# Tuning a minibinder against a sigma-70 region 4 protein

The target, a sigma-70 region 4 family protein from Burkholderia pseudomallei: MPGGASDHARLKLSSRQQQILTYIIQGYQNKAIAHLLGIEIVTVKMHIGVLFKKLGVRNRTTAAVRGIDLIRDKMDEESTNVY

The starting binder, 94 residues long: MKKKKEKKDEINEEFDRIENILTKIFQKMWEKFEELLSKGGLHSDKVEDKFLEVVDLSLKLFKRLRKKVLSKYDKKDVKEDDDDDDEFLKKLKK

Predicted structure:
């Protein structure tokens, strides 16, 4: 039984969470993320808490590594079907 | 001089306390909300985002109110004596 079509649905990040994950990968601090997104720092922290649960990680560094892997997996899927 | 600064500092400390309590309330509500959604099988990315959007709006409004209140104490109005309380009570009689 392969991973099933719902693996991406289980890890489905909202548009806001994808934005925040991208900034985490780039090494931005929460204050900078809040400024870039125009939201409060506390709201960024709550989004990050959701991100950590969805990614199954406990810290920012592991979250960034996991996020890079997810982006690479998505890019490989899209490139395979371009032609 | 000193009186006005101390009053502003006291109001700032009260706002800090309220903000901390508000943040803790939102965090606890989020934890309970997520627990209930998991039990009901209604977990959705849109519901999570909507909840956090409401939290963000609430915090922005709180900070606007804080700025409005504190801006009154940045001005040169220094007529805040104990006699103002008596004048206020007299107005309420009318």
């Amino acid at each position: 039984m392969p991973g099933g079509a719902s693996d991406h649905a289980r890890l489905k990040l909202s548009s806001r969470q994808q934005q925040i994950l991208t900034y985490i990968i780039q090494g931005y601090q929460n204050k900078a993320i809040a400024h870039l997104l125009g939201i409060e720092i506390v709201t960024v922290k709550m989004h990050i808490g959701v991100l950590f649960k969805k990614l199954g990680v406990r810290n920012r560094t592991t979250a960034a590594v996991r996020g890079i892997d997810l982006i690479r997996d998505k890019m490989d899927e899209e490139s395979t079907n371009v032609y | 001089m000193k009186k006005k600064k101390e009053k502003k500092d006291e109001i700032n400390e009260e706002f800090d306390r309220i903000e901390n309590i508000l943040t803790k309330i939102f965090q606890k509500m989020w934890e309970k909300f997520e627990e209930l959604l998991s039990k009901g099988g209604l977990h959705s990315d849109k519901v999570e985002d909507k909840f956090l959007e409401v939290v963000d709006l609430s915090l922005k409004l709180f900070k606007r109110l804080r700025k409005k209140v504190l801006s009154k104490y940045d001005k040169k109005d220094v007529k805040e004596d104990d006699d103002d309380d008596d004048e206020f009570l007299k107005k309420l009689k009318k």

Two binder helices lie across a largely hydrophobic target patch formed by Val42, Met46 and Val50. On one side are the target's Glu40 loop and Thr43, and on the other its Ser14, Lys53 and Lys54. Every structure and verdict here comes from computation, not from measurement.

Each mutant is compared with the parent sequence, meaning the best design so far. Swaps always refer to binder positions.

## The binder's tail and the central patch

Leu89 and Lys90, in the binder's tail, make no lasting target contact. Would ordering L89Y with K90V give a better binder?

Prediction: no, an equivalent one. The new side chains also stay clear of the target, which probably explains the indifference. The parent sequence stands.

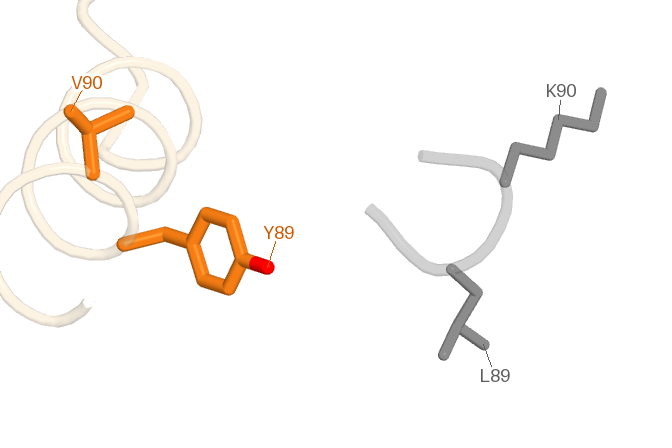
L89Y and K90V, with the old binder overlaid on the new pose: old side chains are gray and new ones orange, while target residues, blue in close-ups, are too distant to appear. Dashes in these pictures mark polar contacts in a single prediction; a bond that most other predictions lack is treated as absent in the text.

Leu52, on the second helix, rests against target Met46 and His47. What is the binding outcome of L52I?

Prediction: a large improvement. Ile52 keeps both partners and reaches target Thr43, while binder Glu48 trades its salt bridge to target Lys54 for one to Lys53. Branching nearer the backbone may fit this surface more snugly. This mutant becomes the parent sequence.

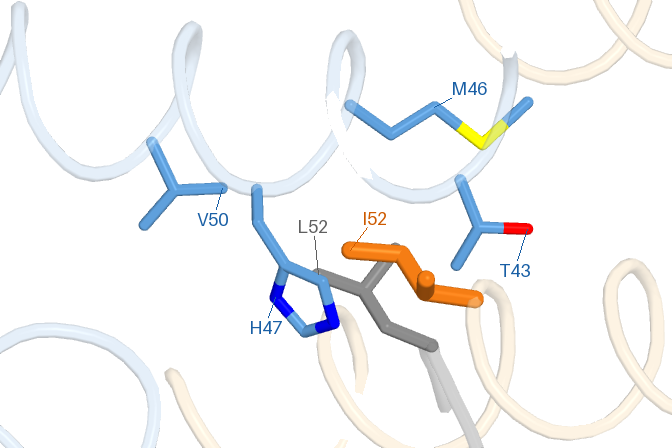
L52I with target Thr43, Met46, His47 and Val50.

Binder Trp30 covers target Met46 and Val50. Binder Asp56 touches target Ile39 and hydrogen-bonds to Thr43 and the Glu40 backbone. What is the verdict on W30Y with D56N?

Prediction: unfavourable, with weaker binding. Asn56 keeps those contacts and Tyr30 adds a hydrogen bond to target Gln17, but the binder shifts and its Glu34 loses target Lys53. A neutral amide may accept hydrogen bonds less well than a carboxylate, though either swap could be responsible. Neither is kept.

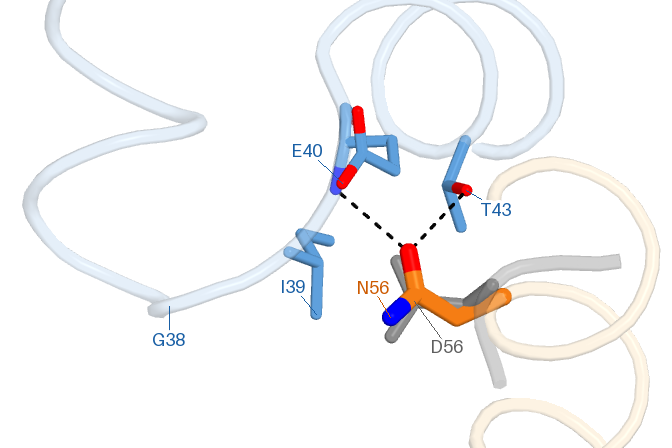
D56N with target Gly38, Ile39, Glu40 and Thr43.

Binder Asp49 only grazes target His47, while Ile52 sits on Thr43, Met46 and His47. Is D49Q with I52T expected to enhance or reduce affinity?

Prediction: to reduce it greatly. Gln49 finds no regular partner, and Thr52 hydrogen-bonds to His47 but lets go of Thr43 and Met46 as the binder moves. A small polar residue probably covers this patch poorly. Both swaps are dropped.

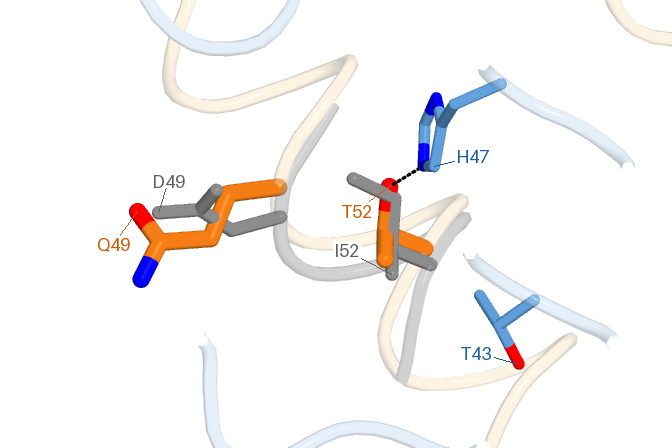
I52T and D49Q with target Thr43 and His47, the old binder overlaid on the new pose.

## The charged rim and the Val42 side

Binder Glu34 and Glu48 both pair with target Lys53, Glu48 also touches Val50, and binder Leu59 leans on target Glu40. Do E34I, E48M and L59E together affect binding?

Prediction: they seem to, and binding weakens sharply. No reliable pose emerges, so new contacts cannot be read. Removing two salt bridges and placing an acid beside Glu40 are both plausible causes. The parent sequence stays.

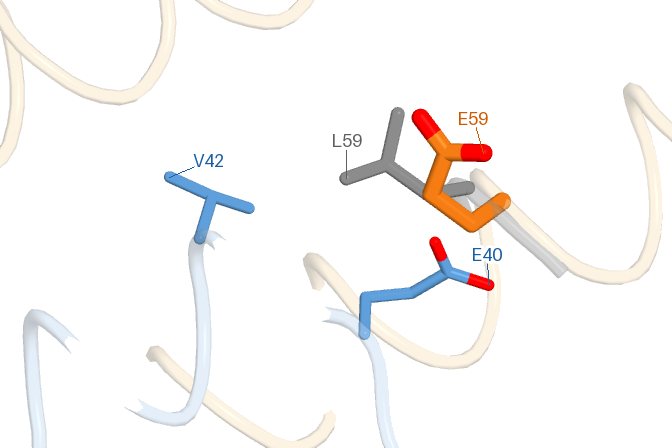
L59E with target Glu40 and Val42, the mutant overlaid on the earlier pose.

Binder Trp30 and Ile52 share target Met46, with Trp30 also on Val50 and Ile52 on Thr43 and His47. How would you characterise W30Y with I52F?

Prediction: essentially unchanged binding. In a shifted pose, Tyr30 holds only Val50, while Phe52 spans Met46, His47 and Val50. The larger ring at 52 may offset the smaller one at 30. Neither is adopted here.

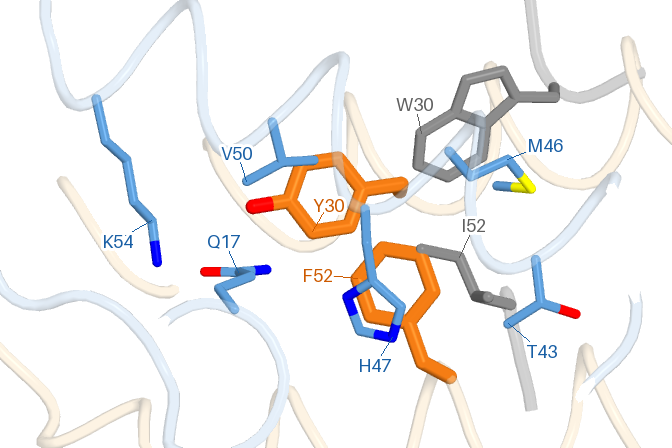
I52F and W30Y with target Gln17, Thr43, Met46, His47, Val50 and Lys54.

Binder Gln27 touches target Val42, and binder Val55 touches Met46. Would ordering Q27M with V55Y give a better binder?

Prediction: no, a much worse one. Met27 reaches Met46 and Tyr55 lies across Val42 and Met46, but binder Thr23 and Trp30 lose their respective contacts with those two residues. The bulky tyrosine may crowd its neighbours. The pair is set aside.

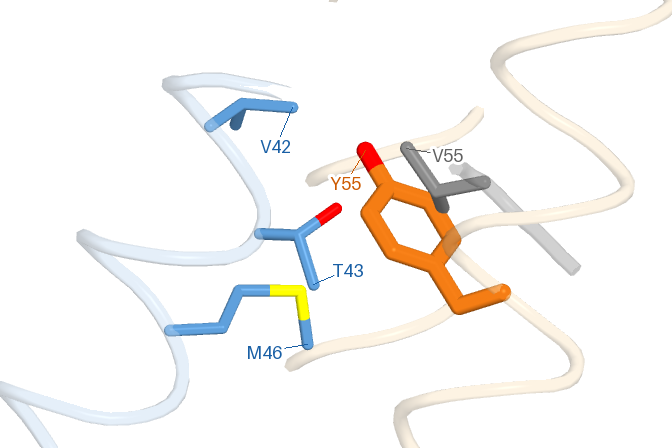
V55Y with target Val42, Thr43 and Met46.

Glu19, on the binder's first helix, has no consistent target partner. What is the binding outcome of E19K?

Prediction: a reduction. Lys19 has no partner either, so the contacts leave this unexplained. Glu19 stays.

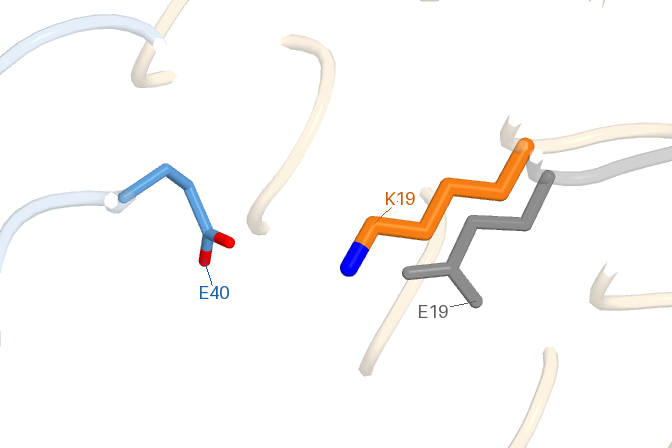
E19K with target Glu40.

Binder Thr23 sits against target Val42. What is the verdict on T23A?

Prediction: strongly unfavourable, with much weaker binding. Ala23 only brushes Val42 and Met46, the binder moves, and its salt bridges from Glu34 to target Lys53 and Asp45 to target Lys54 disappear. Threonine may help seat this particular pose, and it is retained.

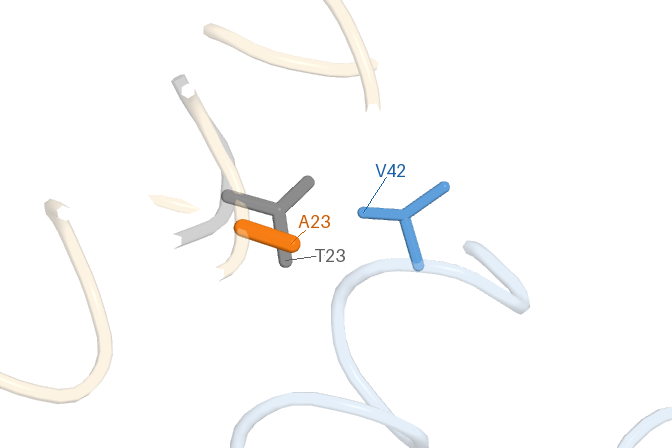
T23A with target Val42, the old binder overlaid on the new pose.

Binder Leu59 contacts target Glu40, and binder Lys60 hydrogen-bonds to the target's Gly38 backbone. Is L59M with K60R expected to enhance or reduce affinity?

Prediction: to reduce it greatly. Met59 contacts Val42 instead, while Arg60 keeps the hydrogen bond and touches Glu40. Binder Gln27 loses Val42 and Glu48 loses its Lys53 salt bridge, suggesting that even conservative swaps here can unsettle the fit. Neither is kept.

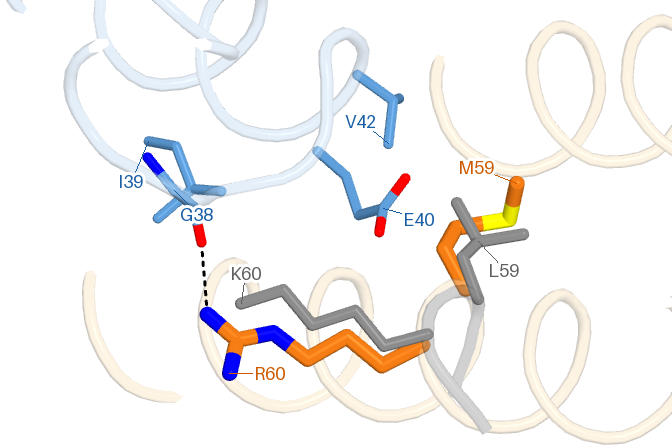
K60R and L59M with target Gly38, Ile39, Glu40 and Val42.

## Around target Ser14, Met46 and Lys54

Binder Thr23 touches target Val42, Asp45 pairs with target Lys54, and Ile52 covers target Thr43, Met46 and His47. Do T23A, D45E and I52F together affect binding?

Prediction: they seem to, and binding improves. The pose shifts, leaving Ala23 just brushing Val42, Glu45 against target Lys12, Leu13 and Ser14, and Phe52 across Met46, His47 and Val50. Binder Phe26 joins Met46, and Glu48 engages target Gln17 and Lys54. No single swap can claim the gain, but alanine's earlier cost evidently depends on its company. This mutant becomes the parent sequence.

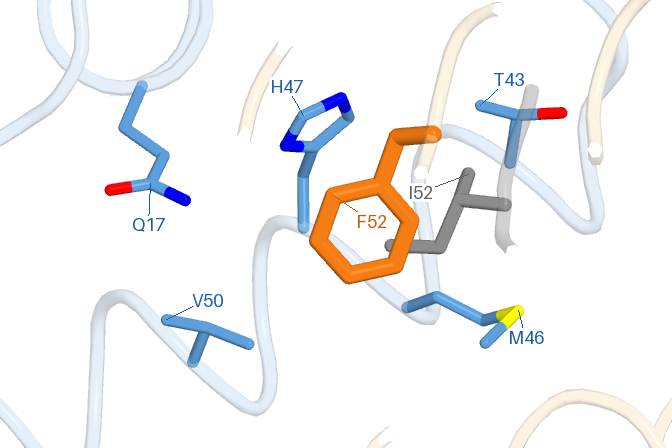
I52F with target Gln17, Thr43, Met46, His47 and Val50.

Binder Asp49 now hydrogen-bonds to target Ser14 and the backbone of Ser15 and Arg16. How would you characterise D49A?

Prediction: binding about unchanged. Ala49 loses these bonds, but the binder shifts and its Glu45 hydrogen-bonds to Ser15, perhaps compensating. The parent sequence keeps Asp49.

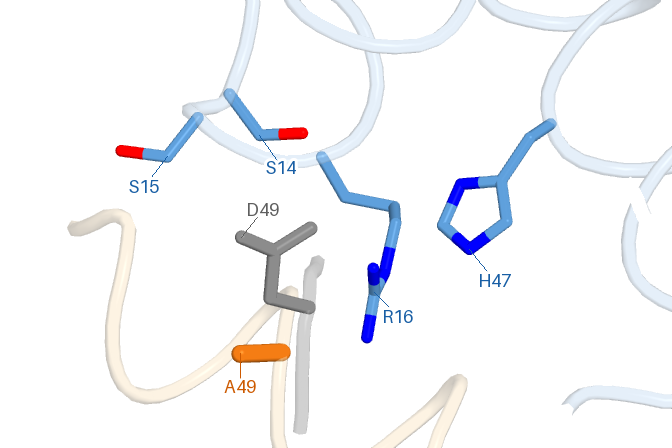
D49A with target Ser14, Ser15, Arg16 and His47.

Binder Glu19 now touches target Val42, Asp49 holds target Ser14 to Arg16, and Lys63 pairs with target Glu40. Would ordering E19D, D49R and K63D together give a better binder?

Prediction: no, a far worse one. In a shifted pose Asp19 still touches Val42, Arg49 has no steady partner, and Asp63 lies near Glu40. Since alanine is tolerated at 49, likelier causes include repulsion at 63 and arginine's bulk and charge. All three are dropped.

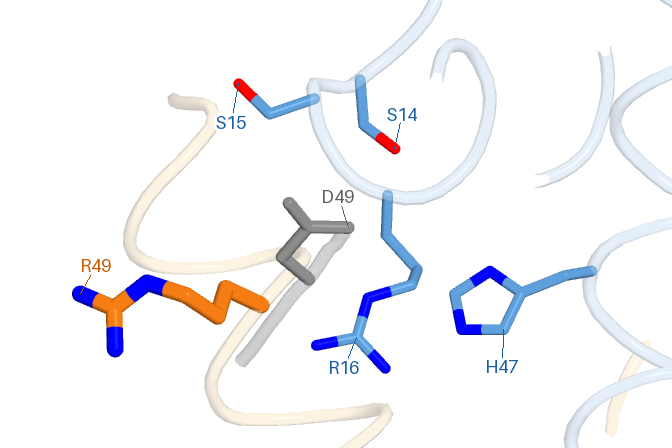
D49R with target Ser14, Ser15, Arg16 and His47.

On the first helix, Glu19 touches target Val42, Phe26 touches target Met46, and Leu37 has no lasting contact. What is the binding outcome of E19D, F26V and L37T?

Prediction: a large reduction. Asp19 loses Val42, Val26 still reaches Met46, and Thr37 stays off the target. Smaller side chains may pack less fully, against the target or within the binder. None is carried forward.

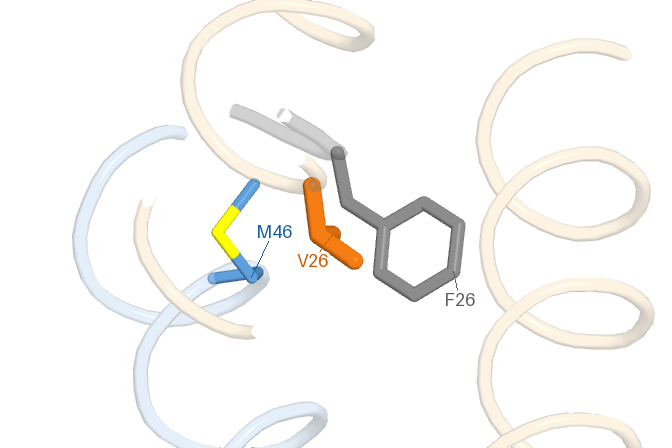
F26V with target Met46.

Binder Glu34 pairs with target Arg10 and Lys53, and binder Glu48 engages target Gln17 and Lys54. What is the verdict on E34T with E48W?

Prediction: strongly unfavourable, with much weaker binding. Neither replacement holds a target contact, and binder Asp49 loses its bonds to the target backbone. This again suggests that the basic rim favours acidic partners. Both glutamates stay.

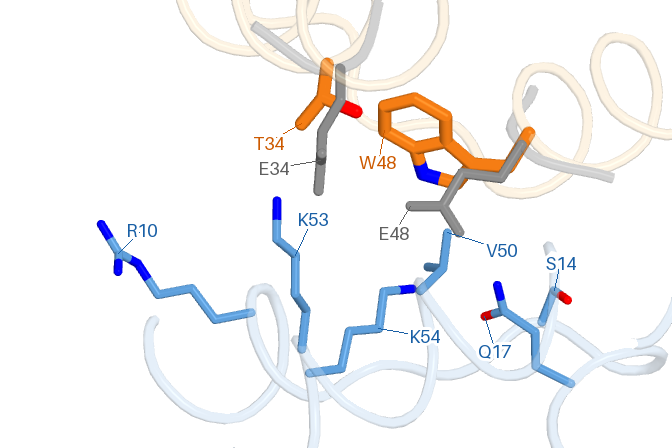
E48W and E34T with target Arg10, Ser14, Gln17, Val50, Lys53 and Lys54.

## The Glu40 loop and the periphery

Binder Asp56 touches target Ile39 and bonds to Thr43 and the Glu40 backbone, while binder Lys63 forms a salt bridge with Glu40. Is D56N with K63R expected to enhance or reduce affinity?

Prediction: to reduce it. Both replacements keep these interactions, but the pose shifts and binder Asp49 loses its bonds to target Ser14 and Ser15. Both mutants containing Asn56 fall behind, which casts suspicion on it without isolating it. The parent sequence stands.

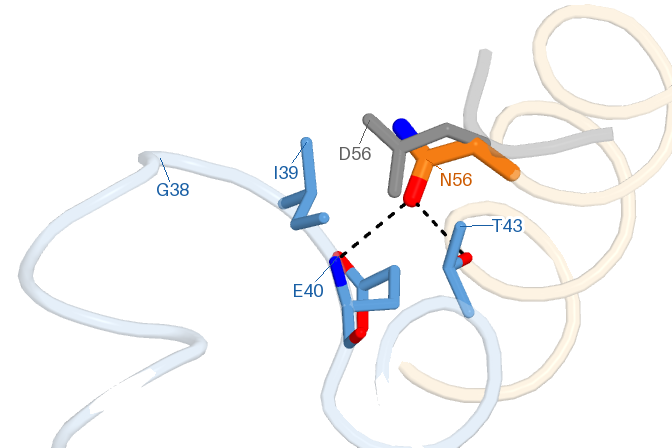
D56N with target Gly38, Ile39, Glu40 and Thr43.

Binder Gln27 now just skims target Met46, and Lys63 pairs with target Glu40. Do Q27M and K63R together affect binding?

Prediction: they seem to, and binding improves. Met27 settles on Met46, as does binder Val55, and Arg63 keeps the salt bridge, although binder Trp30 leaves Val50. Fuller hydrophobic cover of Met46 may help, but neither swap is tested alone, and each earlier appeared in a losing pair. This mutant becomes the parent sequence.

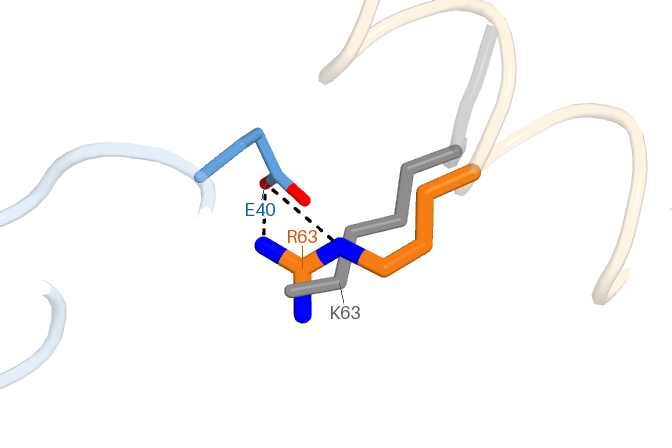
K63R with target Glu40.

Asp83, in the binder's tail, has no regular target contact. How would you characterise D83E?

Prediction: binding about unchanged. Glu83 also stays off the target, so a little extra length probably matters little. Asp83 stays.

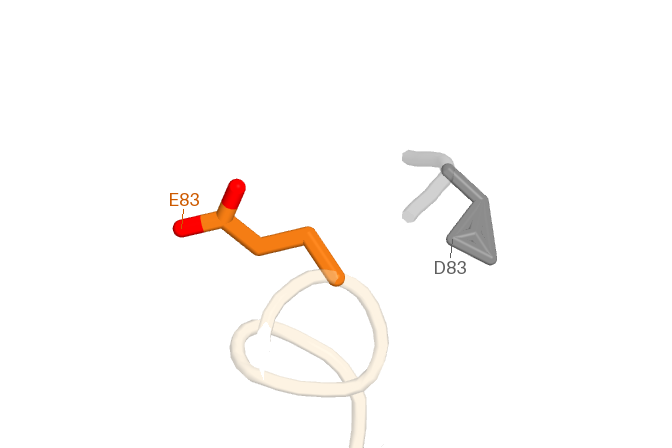
D83E, the old binder overlaid on the new pose, with no target residue near enough to draw.

## What this target wants

The best design carries T23A, Q27M, D45E, L52F and K63R. It is predicted to bind far better than the start, with a confidently modelled interface.

Its sequence: MKKKKEKKDEINEEFDRIENILAKIFMKMWEKFEELLSKGGLHSEKVEDKFFEVVDLSLKLFRRLRKKVLSKYDKKDVKEDDDDDDEFLKKLKK

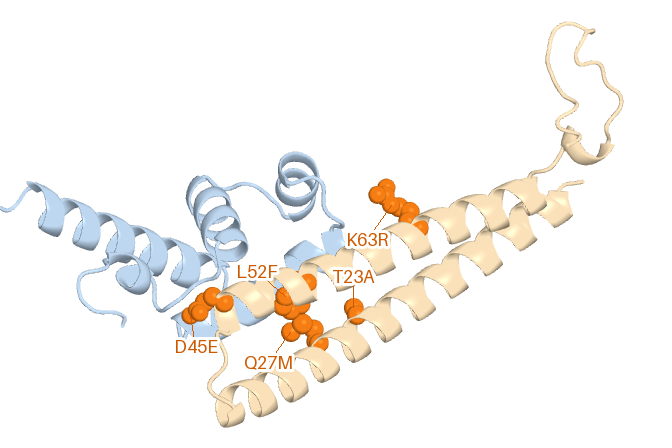
The final complex, with the target pale blue, the binder pale orange and side chains that differ from the start as orange spheres.

The predictions favor hydrophobic cover for target Met46, supplied by binder Phe26, Met27, Phe52 and Val55. Position 52 takes isoleucine or, with suitable neighbours, phenylalanine. At the target's Glu40 loop, they favor binder Asp56 for hydrogen bonding, Leu59 for packing, Lys60 for the Gly38 backbone and a positive charge at 63. On the opposite rim, they favor acids at binder positions 34, 45 and 48, facing the target's lysines and Ser14 loop. Binder Asp49 can give way to alanine, and the tail swaps tried make little difference.

The predictions argue against lysine at binder position 19, and against alanine at 23 without supporting swaps. On the less certain evidence of combined swaps, they also discourage a small polar residue at 52, a bulky one at 55, asparagine at 56, acids at 59 or 63, and stripping the charge from 34 and 48.